Mutations in a minibinder against a GNAT family acetyltransferase

The starting design was a 65-residue minibinder that rested its first and fourth helices and its C-terminal tail against a GNAT family acetyltransferase from Actinomycetota. All structures and binding outcomes here were computed, and none was measured.

Target sequence: MYMSQSELEPRLFVAADIDSALELNNANSPSVGEIDRSQLEFLIEHSLYSFAIGTAQLHAFCITFAPGAPYTSVNYQWFSRKYSDFVYLDRIVVRENMRNQSLGAKLYAAVEQRMLKDRCAPLLTCEVNLKPPNLGSIRFHNRIGFSEVGQQDSKPGLTVSLLAKTIL

Starting design: MEAIRSLSKNMTPKSKRIFEKFLAFLIEKHGEEYLEENAQWAANYLFDQVAENDPDFDEADVIPY

This is the structural model for those sequences.
Amino acid sequence: MYMSQSELEPRLFVAADIDSALELNNANSPSVGEIDRSQLEFLIEHSLYSFAIGTAQLHAFCITFAPGAPYTSVNYQWFSRKYSDFVYLDRIVVRENMRNQSLGAKLYAAVEQRMLKDRCAPLLTCEVNLKPPNLGSIRFHNRIGFSEVGQQDSKPGLTVSLLAKTIL
Amino acid sequence: MEAIRSLSKNMTPKSKRIFEKFLAFLIEKHGEEYLEENAQWAANYLFDQVAENDPDFDEADVIPY
Repeated sequence: MYMSQSELEPRLFVAADIDSALELNNANSPSVGEIDRSQLEFLIEHSLYSFAIGTAQLHAFCITFAPGAPYTSVNYQWFSRKYSDFVYLDRIVVRENMRNQSLGAKLYAAVEQRMLKDRCAPLLTCEVNLKPPNLGSIRFHNRIGFSEVGQQDSKPGLTVSLLAKTIL
Repeated sequence: MEAIRSLSKNMTPKSKRIFEKFLAFLIEKHGEEYLEENAQWAANYLFDQVAENDPDFDEADVIPY
């Protein structure tokens, strides 16, 4: 029996995904900040939407927050001070050997489609490294409709571009 | 220049050869100092050229998010 195409489609993240998501997140360091299990459980518990692709071993996942979550990221807090309604995309992680399946783009689309369906907020927000620059990510986000709405030094040696995309 | 060169890290061998060809062209034409000062422009140009010359290239598959 062939694996269905639905295995490569986004679904809501569930508690059973935690161990695989943790392994996947930390295998993609330093591009994605390392976390321990309790930190990942905290993110999922307080997330607005979290999507996963895969079965027992995840191929990809993402985490989002609405305003008012108890999340201390300085970038999330920056958006919280500026906007009353938004969805913050905290991370997208794609397994290295699954990258040629457009999984990152599918996760962005799942978030955006859910935001449109729920009409929960007009803005999707995230950040990309500006100094030192993540040149490919800057190009990608601009091409899919994000615009810079600010910059900040998120920690010593790192300046981020703060991005927003209007979701109607 | 490391930020620019690292863009090809996750490309296929075909896409990487195209990338390196056009990077060499930009270095010869503009010099490395110019490319460092205009790194985003250089990155955009290089991705455009790889996409134009390799129908299997998908930038979303090769960038770190």

Binder residues Ala3 and Leu7 in helix 1 and Ala39, Gln40 and Ala43 in helix 4 gathered around target Leu135. The binder's Asp48 and Glu59 formed salt bridges with target Arg139, and Glu59 also reached target Arg143. The tail ran past the target loop holding Arg99 to Ser102 and ended with binder Tyr65 in a largely hydrophobic patch. Each variant was made from, and compared with, the best design so far, called the parent.

1. N10Y+T12S changed a binder loop where Asn10 only grazed target Arg99 and Thr12 had no lasting target contact. Predicted binding was stronger, and the variant became the parent. Tyr10 lay against target Glu96 and Arg99, and the backbone of binder Ile63 gained a hydrogen bond to that arginine. The ring probably gave these long side chains a broader surface to rest on, although its effect was not separated from that of Ser12, which stayed clear of the target.

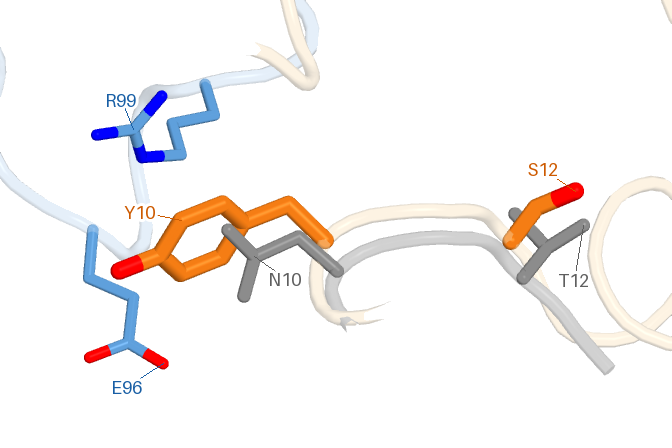
N10Y+T12S beside target Glu96 and Arg99, with old side chains in gray, new ones in orange and target residues in blue. Dashes in these pictures mark polar contacts in a single prediction; the text follows the consensus of the predictions, so the two can differ.

2. H30Y replaced a helix 2 histidine that made no persistent contact with the target. Computed binding went up, and the mutation was kept. Tyr30 did not engage the target either, though binder Phe47 now touched target Gly136. The contacts offered no direct explanation; an effect on the binder's own fold was one possibility.

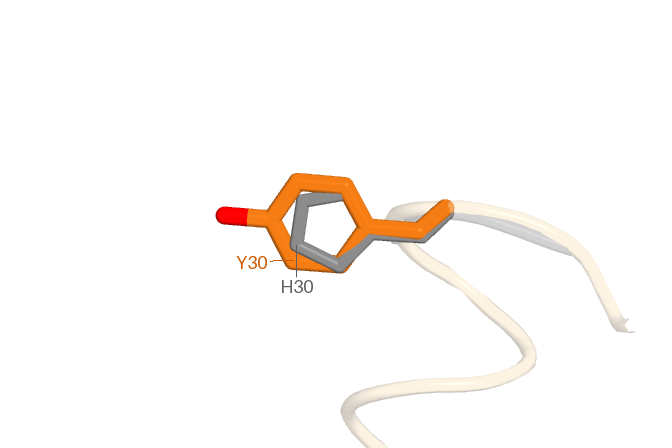
H30Y, with no target residue near enough to be drawn.

3. Q40H altered the helix 4 glutamine that hydrogen-bonded to the backbone of target Leu135 and packed against both that leucine and target Ile138. The variant was inferior by the score and was dropped. His40 kept the packing but lost the hydrogen bond, perhaps because a rigid ring could not place its polar atoms as the flexible amide had. New contacts from binder Ala3 to target Pro133 and binder Asn44 to target Arg139 did not compensate.

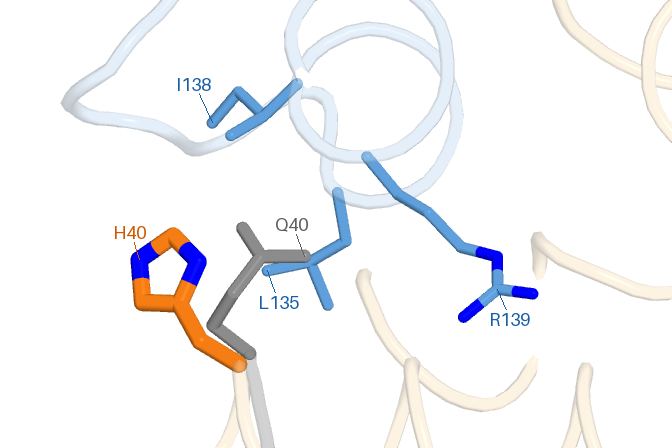
Q40H with target Leu135, Ile138 and Arg139.

4. E59S shortened the tail glutamate that paired with target Arg139 and Arg143 and leaned on target Phe140. Predicted binding was much weaker, so the parent stood. Ser59 managed only a hydrogen bond to Arg139, the binder shifted, and its tail lost backbone hydrogen bonds to target Arg99. Removing the charge beside both arginines probably loosened the tail, even though binder Asp48 picked up a salt bridge to Arg143.

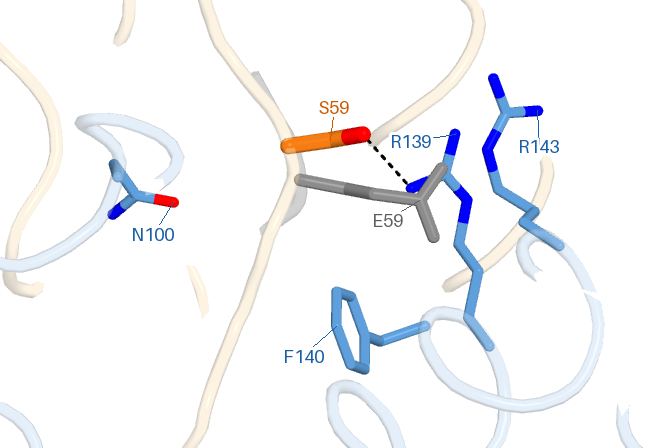
E59S with target Asn100, Arg139, Phe140 and Arg143.

5. D61P+P64D changed two tail residues. Asp61 had touched target Arg99 and Asn100 and hydrogen-bonded to Arg99 and the target's Ser102 backbone, while the Pro64 backbone bonded to target Asn134. Computed binding went down sharply, and neither mutation was kept. In a shifted pose, Pro61 met target Phe140 and Asp64 bonded to target Ser31. Proline lacks both a carboxylate and a backbone NH, so it plausibly suited the polar target loop poorly, but either change could have contributed.

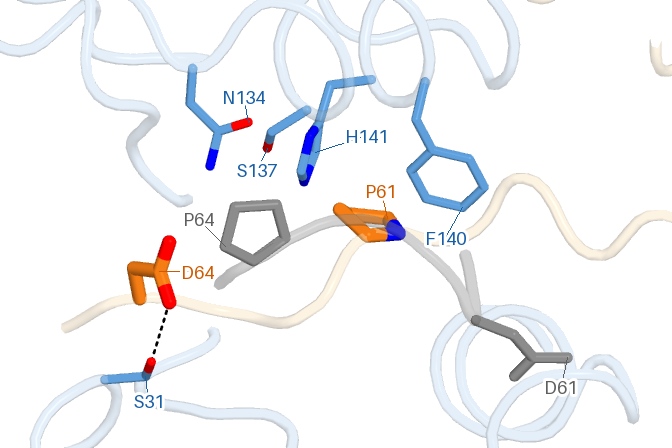
D61P+P64D with target Ser31, Asn134 and Phe140, the parent overlaid on the variant's pose.

6. I4R put a charge in helix 1, where Ile4 had only brushed target Leu135. The variant was far inferior by the score and was set aside. Arg4 found no stable partner, and the binder moved: its Glu37 paired with target Lys131, while Ala39 left Leu135 and Gln40 lost its hydrogen bond there. The isoleucine may have supported the helix packing that presented those residues to the target.

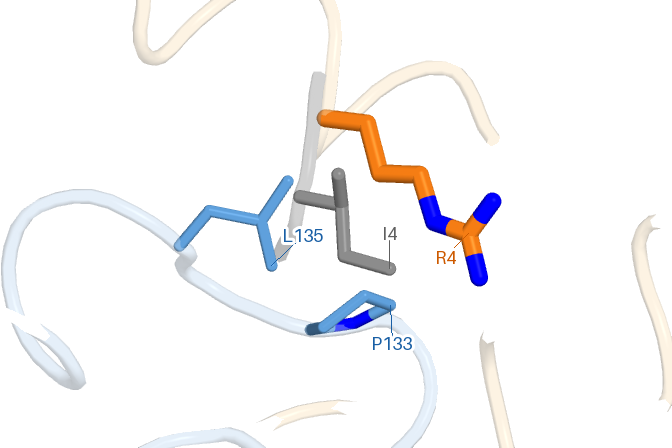
I4R near target Pro133 and Leu135, the parent overlaid on the variant's pose.

7. F47Y+E59F changed Phe47 in helix 4, which lay against target Gly136 and Arg139, and Glu59, the partner of target Arg139 and Arg143. Predicted binding was far weaker, and the parent was retained. Tyr47 kept the old contacts, while Phe59 rested on both arginines and target Phe140 without salt bridges. The tail lost backbone bonds to target Arg99. Aromatic packing seemed a poor substitute for charge pairing, though a cost from Tyr47 could not be excluded.

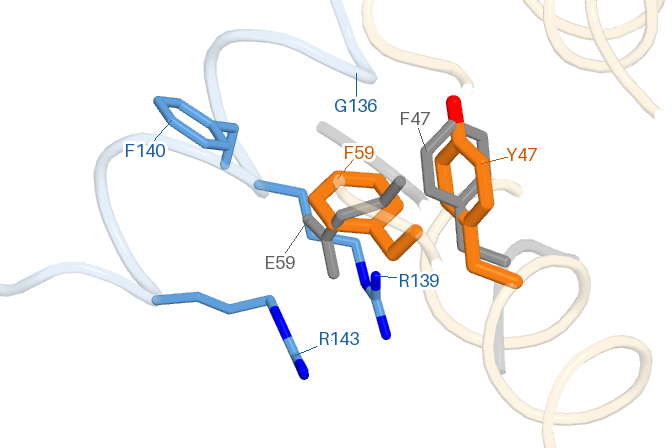
F47Y+E59F with target Gly136, Arg139, Phe140 and Arg143.

8. E59D+D61S shortened the acid facing target Arg139 and Arg143 and removed the one holding the target loop at Arg99, Asn100 and Ser102. Computed binding went down steeply, and the pair was discarded. Asp59 preserved both salt bridges but no longer touched target Phe140, and Ser61 retained only the Asn100 contact. The lost loop hydrogen bonds were a likely cause, although the shorter reach at position 59 may also have mattered.

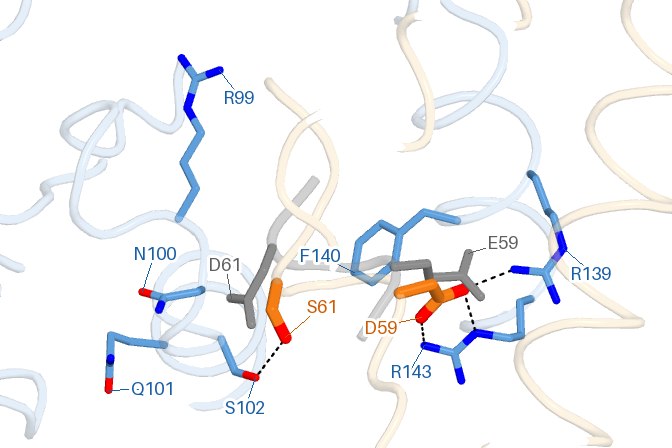
E59D+D61S with the target's Arg99 to Ser102 loop, Arg139, Phe140 and Arg143.

9. A3G+A43I replaced alanines in helices 1 and 4 that both touched target Leu135. By the score, the variant was greatly inferior and went no further. The binder could not be placed reliably, leaving its new contacts unknown. Isoleucine may have crowded the leucine, and glycine may have removed packing or loosened helix 1.

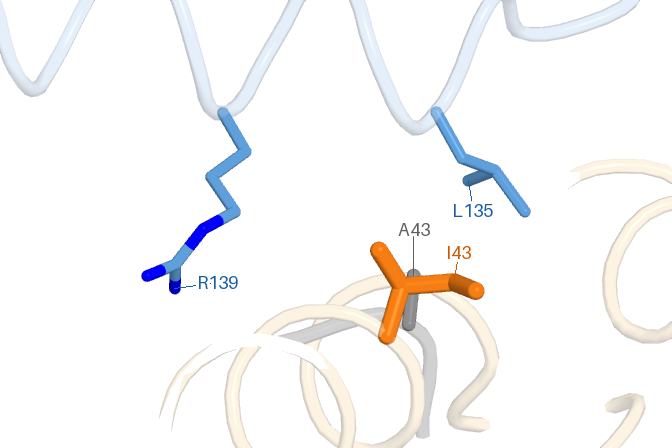
A43I with target Leu135 and Arg139.

10. Q40E swapped amide for acid at the glutamine that bonded to the target's Leu135 backbone and packed against Leu135 and Ile138. Predicted binding was much weaker, and Gln40 stayed. Glu40 scarcely reached either residue and made no such bond. A charged carboxylate cannot donate a hydrogen bond and is costly to bury beside hydrophobic groups, which may explain why it fared worse than histidine, which had kept the packing.

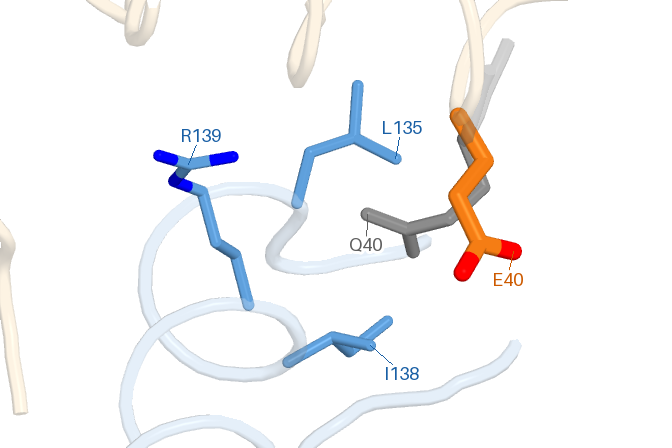
Q40E with target Leu135, Ile138 and Arg139.

11. R5Y+N53H+P64N changed Arg5 in helix 1 and Asn53 in helix 4, neither in regular contact with the target, and Pro64, which touched and backbone-bonded to target Asn134. The variant was superior by the score, and all three mutations entered the parent. Asn64 kept the backbone bond and added a hydrogen bond to target Arg99, and the binder's Tyr65 backbone bonded to target Ser137, though some packing was lost elsewhere. Better polar anchoring of the tail was a plausible reason. Tyr5 and His53 stayed off the target, but their contribution was not tested separately.

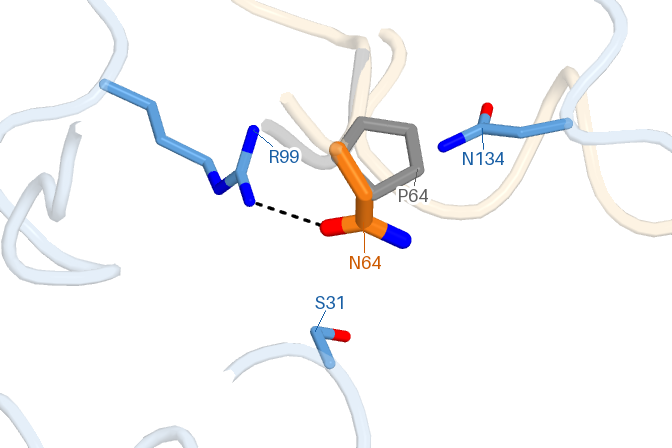
P64N with target Ser31, Arg99 and Asn134.

12. A60R lengthened a tail alanine that rested on target Phe140. Computed binding was about unchanged, and the parent kept Ala60. Arg60 held that contact and also reached target Ser102 and Ala105, while binder Asp61 lost its backbone bond to target Arg99. The site apparently had room for a long side chain, with gains and losses roughly cancelling.

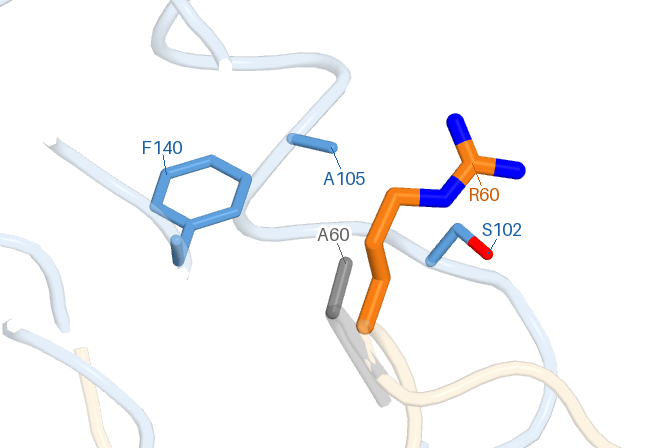
A60R with target Ser102, Ala105 and Phe140.

13. V62L+N64S+Y65N altered the end of the tail. Val62 had grazed target Arg99, Asn64 had bonded to target Arg99 and Asn134, and Tyr65 had nestled among target Ile92, Gly104, Tyr108 and Phe140. Predicted binding was far weaker, and the variant was dropped. The pose changed, leaving Leu62 without a steady partner and Ser64 and Asn65 with only glancing contacts. Losing the ring from its hydrophobic patch probably mattered, though the mutations were not separated.

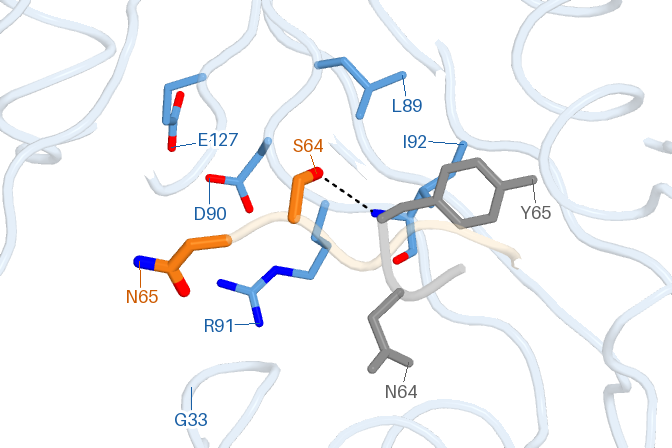
N64S+Y65N with target Leu89 to Ile92 and Glu127, the parent overlaid on the variant's pose.

14. Q40A+D48G+E59A removed the glutamine bonded to target Leu135, the helix 4 aspartate paired with target Arg139, and the glutamate bridging target Arg139 and Arg143. Computed binding went down a long way, leaving the parent in place. No trustworthy pose emerged. Stripping several polar anchors together was the likely cause, with the share of each unknown.

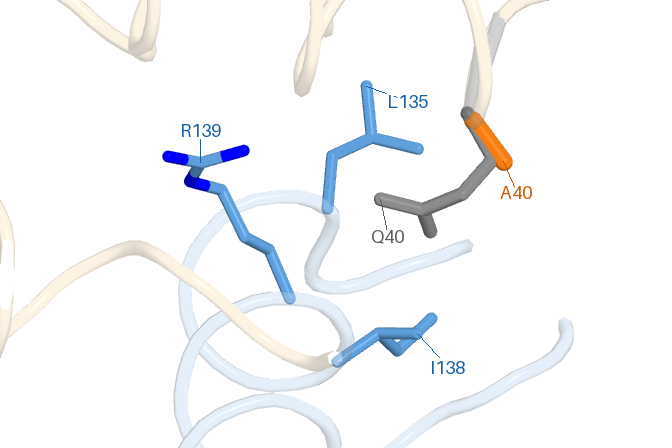
Q40A with target Leu135, Ile138 and Arg139, the variant overlaid on the parent's pose.

15. A3S+Y65I changed the alanine against target Leu135 and the terminal tyrosine in the hydrophobic patch. The result was far inferior by the score and was not kept. Ser3 barely met the leucine. Ile65 still touched target Ile92 and Tyr108 but lost target Gly104 and Phe140, along with the backbone bond to target Ser137. A branched side chain seemed to cover the patch less fully than a ring, though the polar serine may have shared responsibility.

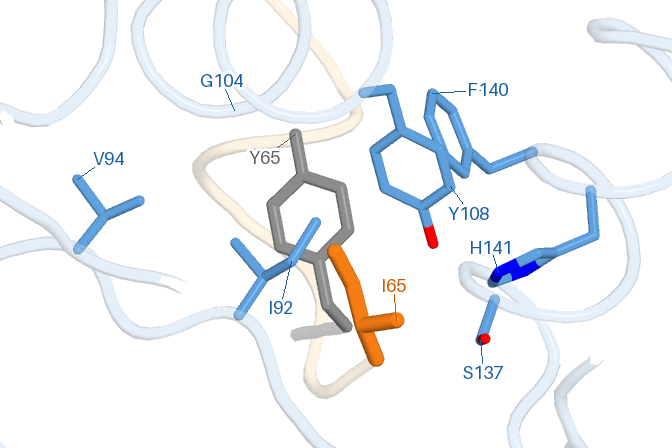
Y65I with target Ile92, Gly104, Tyr108, Ser137 and Phe140.

16. E59Q neutralized the glutamate bridging target Arg139 and Arg143 while preserving its size. Predicted binding was much weaker, so Glu59 remained. Gln59 hydrogen-bonded to target Arg139 and the target's Gly136 backbone and touched target Phe140, but the salt bridges were gone. Together with E59S, this single mutation suggested that negative charge mattered here in a way that neutral hydrogen bonds could not replace.

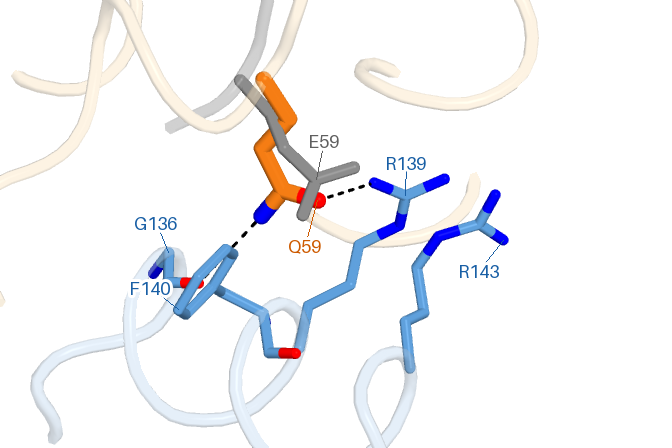
E59Q with target Gly136, Arg139, Phe140 and Arg143.

17. D48Y+A60S+N64T replaced the aspartate paired with target Arg139, the alanine on target Phe140 and the asparagine bonded to target Arg99 and Asn134. Computed binding went down greatly, and the variant was set aside. In the shifted complex, Tyr48 had no lasting contact, Ser60 still met Phe140, and Thr64 only skimmed the target. The lost salt bridge and tail hydrogen bonds could each have contributed.

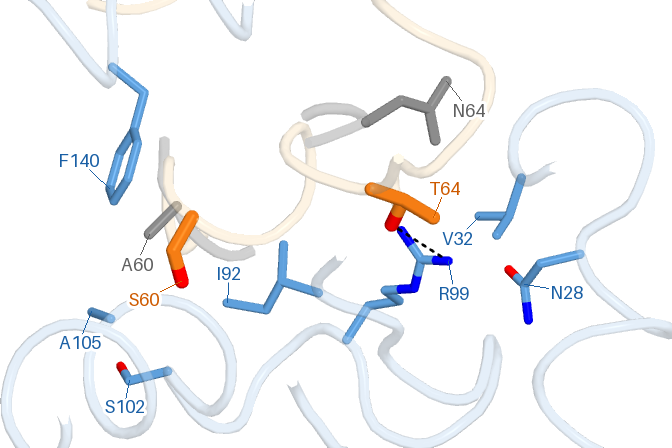
A60S+N64T with target Val32, Ile92, Arg99 and Phe140.

18. Q40N+E59Q+Y65F shortened the glutamine bonded to target Leu135, neutralized the partner of target Arg139 and Arg143, and removed the hydroxyl from the ring beside target Tyr108 and Phe140. The variant was far inferior by the score, and the parent stood. With no dependable pose, contacts could not be assigned. E59Q had been very costly alone, so little could be inferred about Asn40 or Phe65.

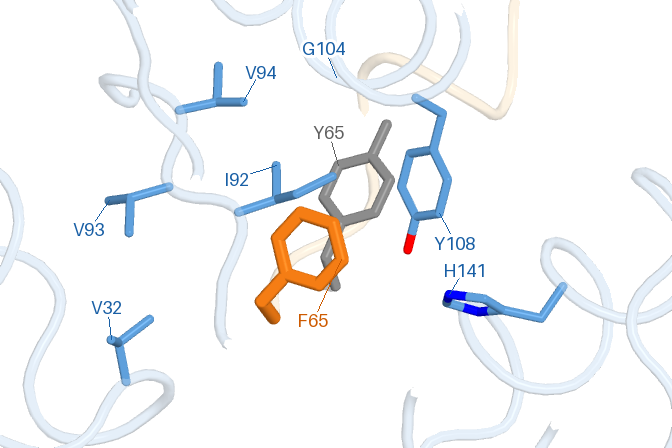
Y65F with target Ile92, Val94, Gly104 and Tyr108, the variant overlaid on the parent's pose.

The best design overall was variant 11, carrying R5Y+N10Y+T12S+H30Y+N53H+P64N. Its predicted binding was far stronger than that of the starting design, and its interface was modelled with confidence.

Final design: MEAIYSLSKYMSPKSKRIFEKFLAFLIEKYGEEYLEENAQWAANYLFDQVAEHDPDFDEADVINY

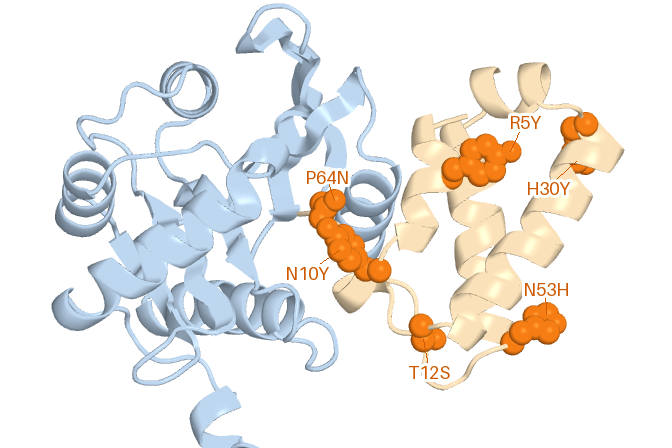
The whole final complex, with the target in pale blue, the binder in pale orange and side chains that differ from the start as orange spheres.

Against the target helix running from Leu135 to Arg143, the predictions favored a close nonpolar fit next to paired charges. Binder Ala3, Leu7, Ala39 and Ala43 cradled target Leu135, and glutamine at binder position 40 supplied a hydrogen bond to the target backbone that neither histidine nor glutamate reproduced. Glutamate at binder position 59, facing target Arg139 and Arg143, was the best-supported charge requirement. Binder Asp48 added a salt bridge, but was only ever changed alongside other residues.

Along the target's Arg99 to Ser102 loop and the neighboring hydrophobic patch, the predictions favored designs with hydrogen-bonding Asp61 and Asn64, nonpolar Ile63, and aromatic Tyr10 and Tyr65. Those preferences rested on contacts and combined mutations, while binder position 60 accepted arginine without benefit. The changes to avoid, by these predictions, were removing the charge at binder position 59, replacing Gln40, putting arginine in place of Ile4 and, less certainly, disturbing the alanines around target Leu135 or giving up the tail's polar anchors and terminal ring.